Nanobody substitutions against a Candidatus Kentron anti-sigma-factor antagonist

The target is an anti-sigma-factor antagonist from unclassified Candidatus Kentron, possibly one domain of a longer protein.

Target sequence: MTEPASMAELQAMGKGKFSLSGELTFTSVASLWRKGEYPFPNTNRVALDLSEVIHSDSAGLALMVEWLRQSKTRDAIIEIHNIPKQMLSLARTAGIDFLLEMPEPKSQE

Starting nanobody, numbered sequentially along the chain: DVQLVESGGGLVQPGGSLRLSCAASESSFLEGALAWYRQGPGEQRELVAVIIARSLTDYADSVKGRFTISRDNAKNMVYLLMSNLRPEDTAVYYCNRFLSGPWGQGTQVTVSS

Predicted starting complex, target first:
Amino acid sequence: MTEPASMAELQAMGKGKFSLSGELTFTSVASLWRKGEYPFPNTNRVALDLSEVIHSDSAGLALMVEWLRQSKTRDAIIEIHNIPKQMLSLARTAGIDFLLEMPEPKSQE
Amino acid sequence: DVQLVESGGGLVQPGGSLRLSCAASESSFLEGALAWYRQGPGEQRELVAVIIARSLTDYADSVKGRFTISRDNAKNMVYLLMSNLRPEDTAVYYCNRFLSGPWGQGTQVTVSS
């Protein structure tokens, strides 16, 4: 039996807030998906903090794109905070940075 | 079910090539990120390739340089071109939205050694 050395973890912080941590790669994102397709509760607003993501490739961007798509079908809003520079660069290269909706974040303490 | 249909599988010798196709019944299925997955005998389903928007692609390490994902939005099609196939590529291949269900029946690829 072996265990993956590097994983992504989504942790509920309470009150609709979530933290995503670790590496967002093909392997880790697939492992996260096996725990559930849309992991957020039946709520209309989710705050997703990416400040603990230490590495992301295209799989990480694909994850964000899919969660945002699913949120819209549920009439929910996912606010994505602290988007990694790697992910933002990939989104701009693909011409889809508008999907991440990157207005100047509000100054929330 | 009838919204995603995989095809193009078959029996092929090591070193051979196949092109898999995935037909979507509605263009809305092609919005966002799309992926190919595979499940070998006694194994869990694994992500093989992803395509985001028109051309941003990425692949599992085990298939990099051998597999190419592409899409044709006018035909509502996603493709997986597989080259230099190996026996360990033997699996049922599925296409879907990235990290989403439901799953179709898939298409069997068998690489005989």

The structures and the direction of every binding change described here were computed, and no measurement has confirmed them.

The first design carried S28G/D58L/S100D, with the starting nanobody as the reference. In CDR1, S28 had no lasting contact with the target. In CDR2, D58 lay against the target's F26 and S58, with its negative charge close to the target's D57. In CDR3, S100 only grazed W33, E37, E66 and R69. The triple substitution was predicted to compromise affinity severely, so the reference stayed. The model gave no reliable placement for the new side chains. One plausible factor is that D100 brought a negative charge near the target's acidic E37 and E66.

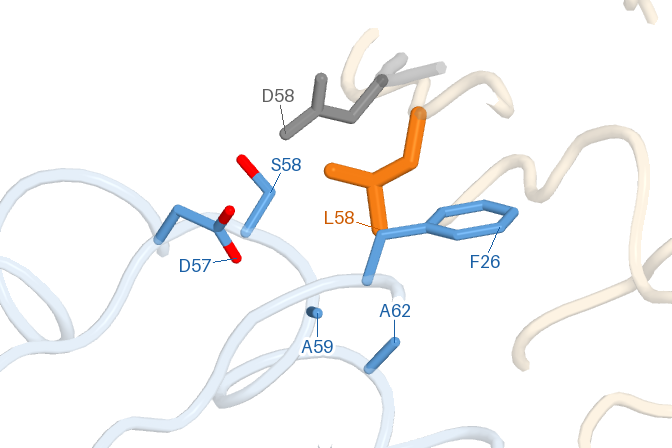
Close-up of D58L, with the old side chain in gray, the new one in orange and the target's F26, D57, S58, A59 and A62 in blue. Here and below, any dashes link polar atoms that lie close in one sampled model; a bond that most other predictions lack is treated as absent in the text.

The next design, D58N/S100D, started from the same reference, in which D58 touched F26 and S58 and S100 made only glancing contacts. Following these substitutions, the binder was expected to bind the target less tightly, and the reference was kept. N58 still lay on F26 and hydrogen-bonded to D57 and S58, but D100 had no lasting contact. Elsewhere, F98 lost A59 and L99 lost its backbone hydrogen bond to W33. The new bonds at position 58 evidently did not compensate, perhaps because D100 again sat poorly in acidic surroundings.

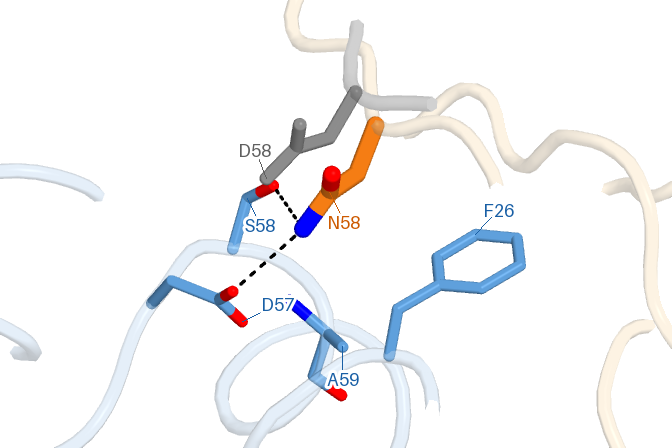
Close-up of D58N, with the target's F26, D57, S58 and A59.

I52V/L99F/S100D came next. I52, in CDR2, packed against the target's S58, L61 and A62. L99, in CDR3, lay on V29 and W33 and made a backbone hydrogen bond to W33. S100 was still peripheral. The complex with this variant was predicted to be looser than with the reference, which remained in place. V52 kept L61 and A62 but lost S58, F99 kept W33 but lost V29, and D100 merely grazed W33. The smaller valine probably covered less of the target, though the three effects cannot be separated.

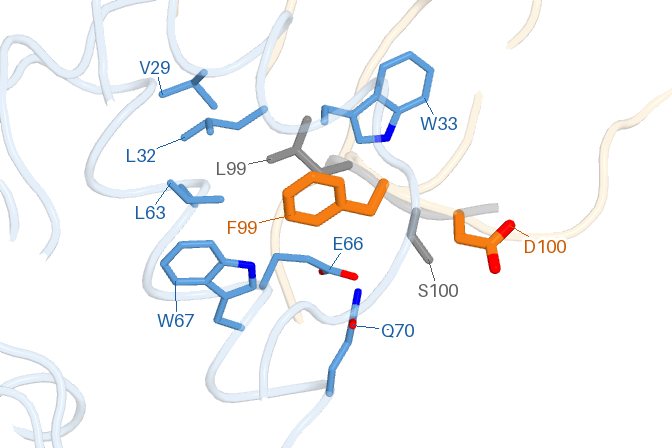
Close-up of L99F and S100D, with the target's V29, L32, W33, L63, E66, W67 and Q70.

In L56R/D58N/S100D, the new position was L56, a CDR2 residue resting on the target's L90 and A94. D58 and S100 had the contacts already described. Put simply, these substitutions were predicted to make the binder stick to the target much less tightly, and the reference did not change. None of the three new side chains could be placed with confidence. A likely contributor is R56, which put a positive charge where leucine had met nonpolar side chains.

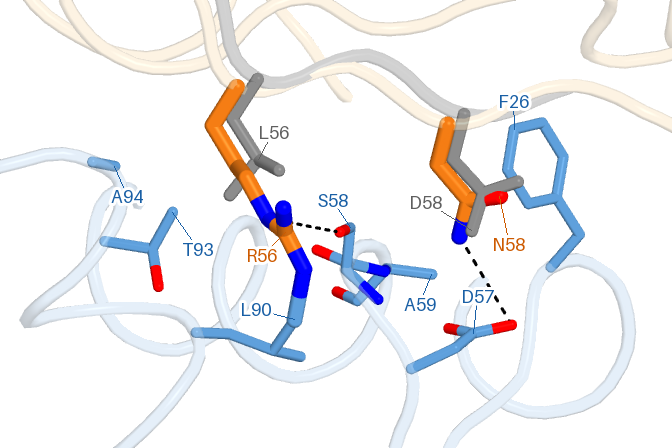
Close-up of L56R and D58N, with the target's F26, D57, S58, A59, L90, T93 and A94.

I52V/L99G revisited two positions, I52 against S58, L61 and A62, and L99 against V29 and W33. The pair was predicted to compromise affinity for the target, and the reference stayed. V52 again lost S58. G99 kept the backbone hydrogen bond to W33 but, having no side chain, gave up the packing on V29 and W33, which may explain much of the loss. S100 gained hydrogen bonds to E66 and R69 and A60 reached F26, apparently without making up for it.

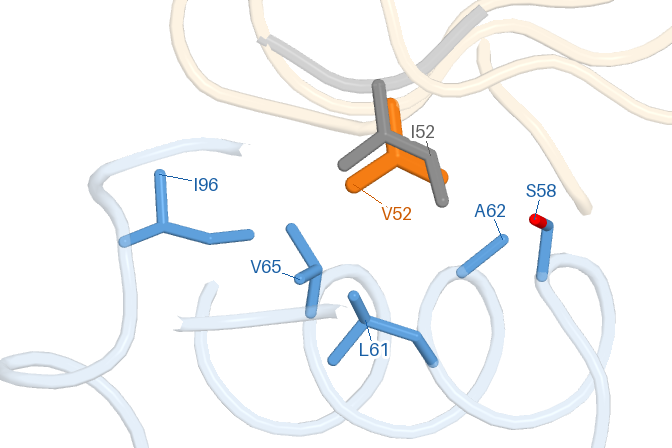
Close-up of I52V, with the target's S58, L61, A62, V65 and I96.

L56Y/Y59L changed two CDR2 residues: L56, on the target's L90 and A94, and Y59, which only brushed F26. With this pair, the binder was expected to bind the target more tightly, and it became the new reference. Y56 packed on S58, T93 and A94, while L59 brushed F26 much as Y59 had. D58 no longer sat close to D57, although F98 lost V29 and L99 lost its backbone hydrogen bond. The aromatic ring at position 56 probably suited this mixed polar and nonpolar patch, but the share due to Y59L is unknown.

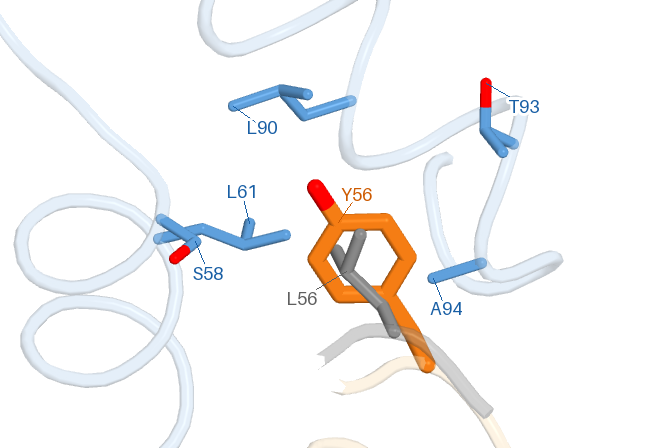
Close-up of L56Y, with the target's S58, L61, L90, T93 and A94.

D58R/F98L was built on that new reference. D58 now packed on F26 and S58 and hydrogen-bonded to S58, while F98, in CDR3, packed on the target's A59, A62 and L63. The complex was predicted to be far looser than with the reference, which was retained. Neither new side chain had a dependable position. Leucine is smaller than phenylalanine and would probably cover less of this nonpolar surface, but the effect of reversing the charge at position 58 cannot be separated from it.

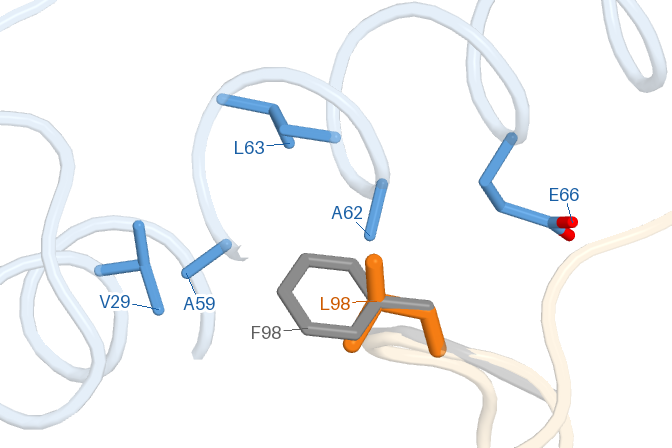
Close-up of F98L, with the variant laid onto the earlier design's pose and the target's V29, A59, A62, L63 and E66.

I52S/L99R replaced two nonpolar side chains: I52, on the target's L61 and A62, and L99, on W33. Put simply, the binder was predicted to hold the target much less tightly, and the reference stood. The model could not settle either side chain. The likely problem is that a small polar residue and a charged one took over from side chains that had been packing on nonpolar partners.

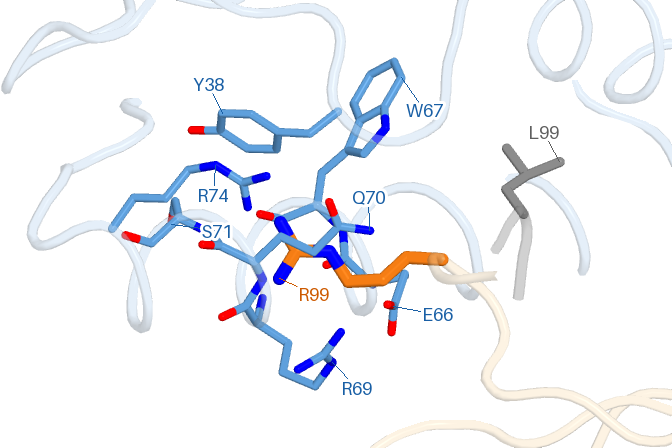
Close-up of L99R, with the variant laid onto the earlier design's pose and the target's Y38, E66, W67, R69, Q70, S71 and R74.

D58N/L59F altered D58, with its packing on F26 and S58 and its hydrogen bond to S58, and L59, which grazed F26. The substitutions were predicted to compromise affinity heavily, and the reference was unchanged. N58 kept F26 and hydrogen-bonded to D57 but lost S58, while F59 still only grazed F26. Y56 gained L90 and F98 gained V29, whereas F98 lost A59 and R97 lost E66. These modest exchanges do not explain so large a drop.

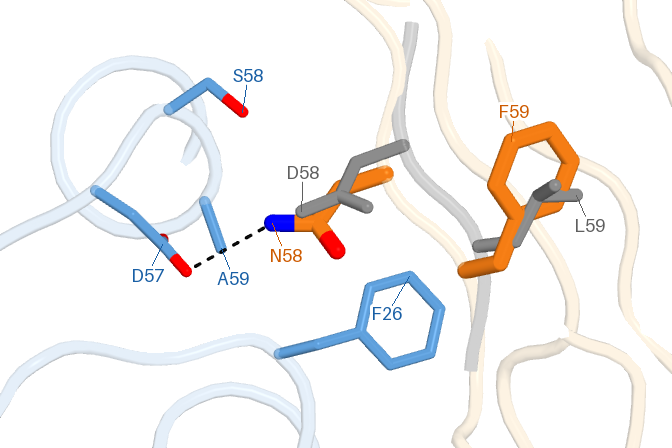
Close-up of D58N and L59F, with the old binder laid onto the new pose and the target's F26, D57, S58 and A59.

E31D/I52V paired a CDR1 residue that scarcely reached the target's R69 with I52, which packed on L61 and A62. Following this pair, the binder was expected to bind the target much less tightly, so the reference remained. No trustworthy pose emerged for either new residue. Both substitutions shorten the side chain, which may have weakened the fit, but the contacts cannot show which mattered more.

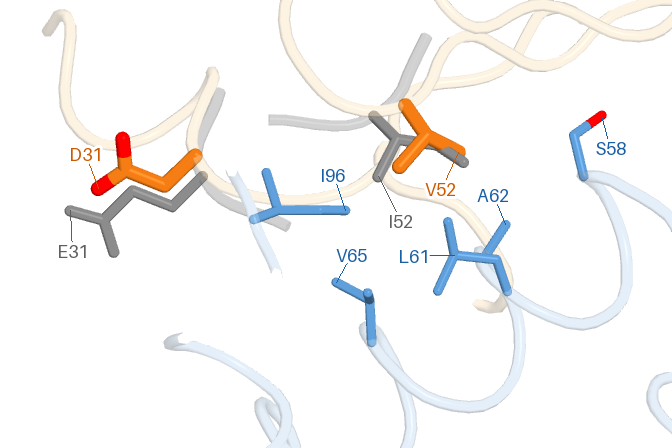
Close-up of I52V and E31D, with the target's S58, L61, A62, V65 and I96.

D58R/L59Y/S100D affected D58, bonded to S58 and packed on F26 and S58; L59, at the edge of F26; and S100, lightly touching E37. The complex was predicted to be much looser than with the reference, which was kept. The new side chains could not be placed reliably. An aspartate beside the target's E37 would probably be repelled, though the other two substitutions may have contributed as much or more.

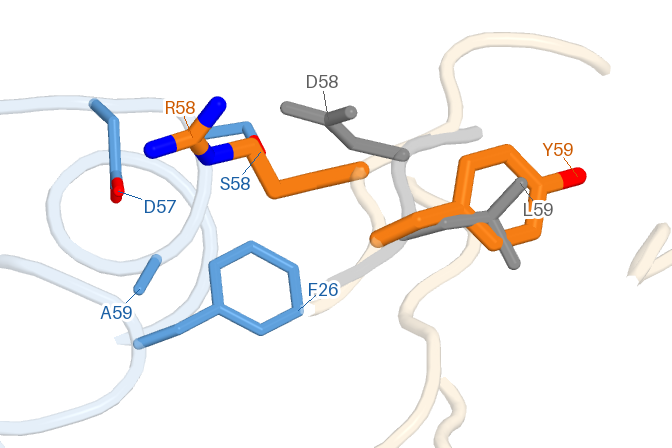
Close-up of D58R and L59Y, with the variant laid onto the earlier design's pose and the target's F26, D57, S58 and A59.

A33Q/S100H/G101L changed CDR1 and CDR3 together. A33 packed on the target's A62, S100 barely met E37, and G101 made a backbone hydrogen bond to E37. Put simply, this combination was predicted to make the binder stick to the target more tightly, and it became the reference. Q33 packed on A62 and V65 and hydrogen-bonded to E66. H100 packed on E37 and hydrogen-bonded to E66 and R69, while L101 kept the backbone bond. Y56 lost S58, and R97 lost its packing on E66 and R69. The added polar contacts with charged residues probably helped, but no single substitution can claim the gain.

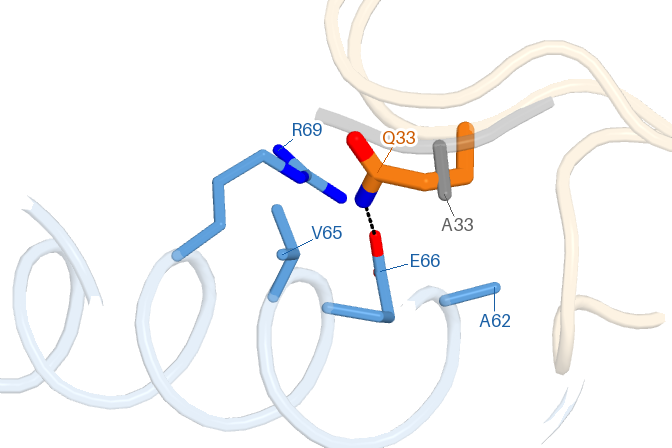
Close-up of A33Q, with the target's A62, V65, E66 and R69.

V50L/Y56F/D58S stayed within CDR2. V50 packed on the target's F26, Y56 on T93 and A94, and D58 on S58, to which it also hydrogen-bonded. The three substitutions were predicted to spare affinity, leaving it about the same, and the reference was not replaced. L50 added A59 and A62 to its contact with F26, F56 kept only A94, and S58 of the binder bonded to the target's S58 and packed on F26. Gains and losses may simply have balanced, with the aromatic ring at position 56 preserved.

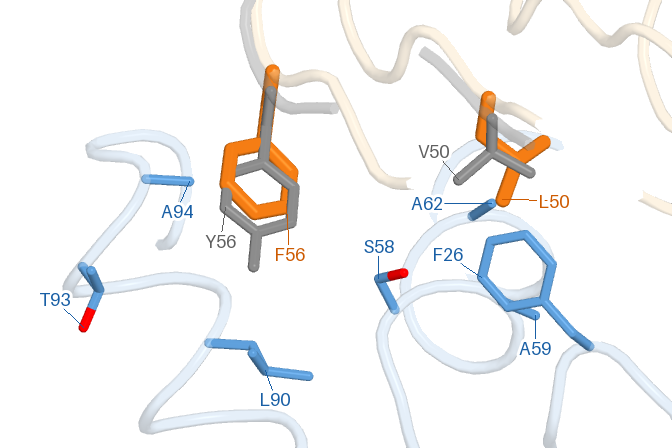
Close-up of V50L and Y56F, with the target's F26, S58, A59, A62, L90, T93 and A94.

Y56K/L59F replaced Y56, packed on T93 and A94, and L59, at the margin of F26. Following these substitutions, the binder was expected to bind the target far less tightly, and the reference held. K56 made only slight contact with S58, L90 and T93, and F59 stayed marginal. Q33 exchanged its hydrogen bond to E66 for one to the backbone of A62. Losing the aromatic ring to a flexible, charged chain is a plausible cause, although L59F may also have contributed.

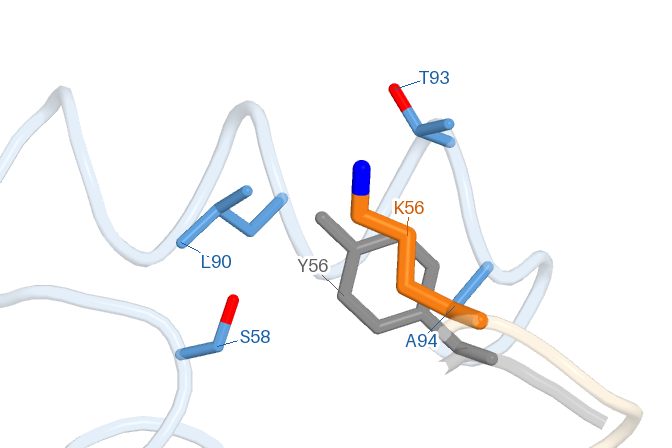
Close-up of Y56K, with the target's S58, L90, T93 and A94.

Y56S/L99K affected the same tyrosine and L99, which in this reference packed on the target's W33, L63 and E66. The pair was predicted to compromise affinity severely, and the reference stayed. Neither replacement had a convincing position. Serine removes most of the bulk at position 56, and lysine puts a charge where leucine had met W33 and L63, so lost nonpolar packing is a reasonable inference.

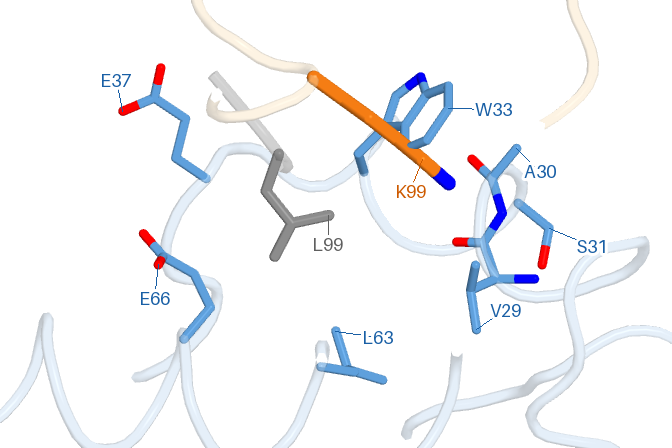
Close-up of L99K, with the variant laid onto the earlier design's pose and the target's V29, A30, S31, W33, E37, L63 and E66.

G32T/Y56I/L59T combined G32, a CDR1 residue grazing E66 and R69, with Y56 on T93 and A94 and L59 near F26. The complex was predicted to be far looser than with the reference, which was retained. T32 had no lasting contact, I56 kept only A94, and T59 remained peripheral. Q33 lost its bond to E66 and Y37 lost W33, despite new hydrogen bonds from Q33 to the backbone of A62, from Q44 to R34 and from the backbone of L99 to W33. The missing aromatic ring at position 56 may be part of the reason.

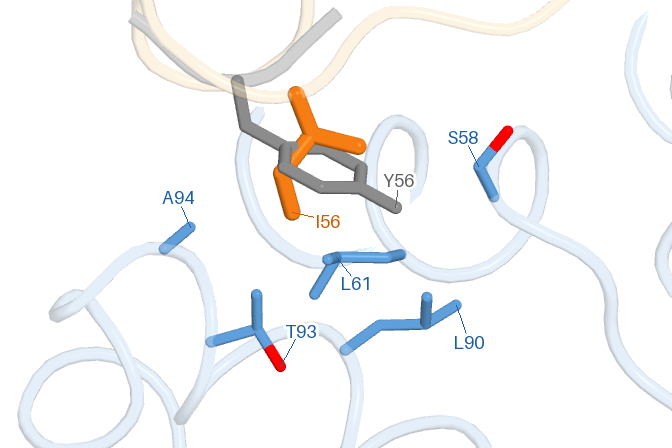
Close-up of Y56I, with the target's S58, L61, L90, T93 and A94.

S55G/Y56M/L101N touched S55, which had no lasting contact, Y56, on T93 and A94, and L101, with its backbone hydrogen bond to E37. Put simply, the binder was predicted to stick to the target much less tightly, and the reference did not move. M56 kept only A94, while N101 preserved the backbone bond. Q33 again traded E66 for the backbone of A62, I52 lost S58, and Q44 gained contact with R34. Methionine is nonpolar but not aromatic, which may be why it did not replace tyrosine well.

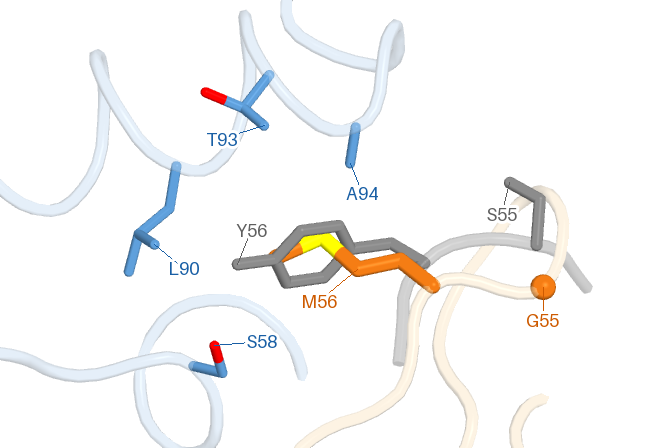
Close-up of Y56M and S55G, with the target's S58, L90, T93 and A94.

I52M/H100R paired I52, packed on the target's S58, L61, A62 and V65, with H100, which packed on E37 and hydrogen-bonded to E66 and R69. The substitutions were predicted to compromise affinity for the target, and the reference remained. M52 lost V65. R100 formed a salt bridge with E37 but gave up the bonds to E66 and R69, and Y56 lost T93. R54 gained I96. A full positive charge near the target's R69 may have been less suitable than histidine, though I52M could also account for some of the loss.

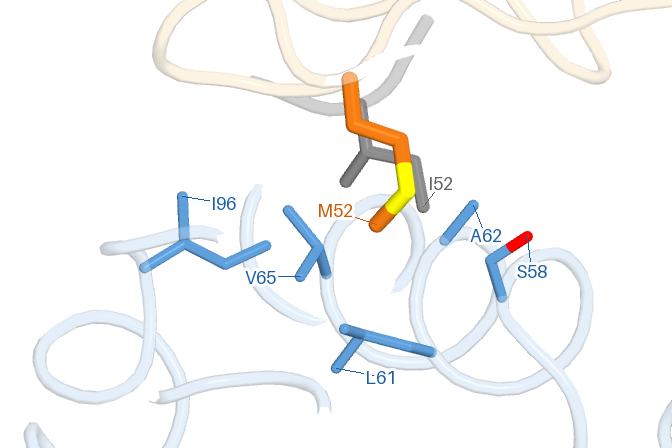
Close-up of I52M, with the target's S58, L61, A62, V65 and I96.

The overall best was therefore the design bearing A33Q/L56Y/Y59L/S100H/G101L, predicted to bind far more tightly than the starting nanobody.

Final nanobody: DVQLVESGGGLVQPGGSLRLSCAASESSFLEGQLAWYRQGPGEQRELVAVIIARSYTDLADSVKGRFTISRDNAKNMVYLLMSNLRPEDTAVYYCNRFLHLPWGQGTQVTVSS

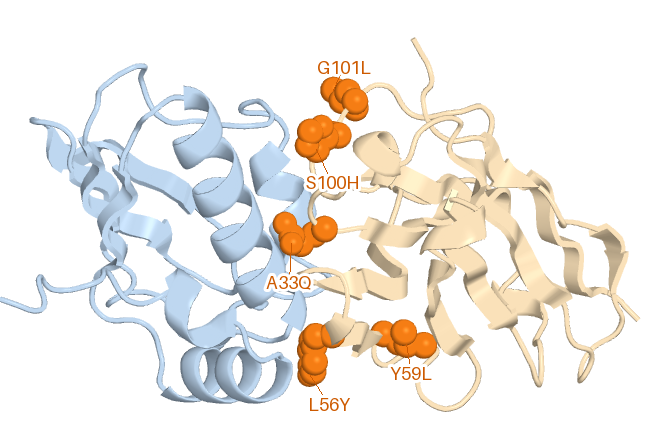
The whole final complex, with the target in pale blue, the binder in pale orange and the side chains that differ from the start as orange spheres.

The predictions favor a binder that covers the target's nonpolar surface and meets its charged residues with polar side chains. At position 56, they favor an aromatic residue against T93 and A94: tyrosine came in with a gain and phenylalanine was tolerated, while arginine, lysine, serine, isoleucine and methionine all appeared in much weaker designs. Positions 52, 98 and 99 are best left as isoleucine, phenylalanine and leucine, which together cover V29, W33, S58, L61, A62, L63 and V65. Every replacement tried there accompanied a loss, though always alongside other substitutions.

Glutamine at position 33 and histidine at position 100 are favored as a pair, reaching E66, E37 and R69. Aspartate at position 100 is best avoided, since all the designs carrying it were predicted to be weaker, and arginine there also came with a loss. At position 58, aspartate is a sound choice and serine was tolerated in one combination, whereas asparagine, arginine and leucine appeared only in weaker designs. Leucine at position 59 is worth keeping, although its slight contact with F26 does not explain why. Because most substitutions were tested in groups, these preferences are guides rather than isolated effects.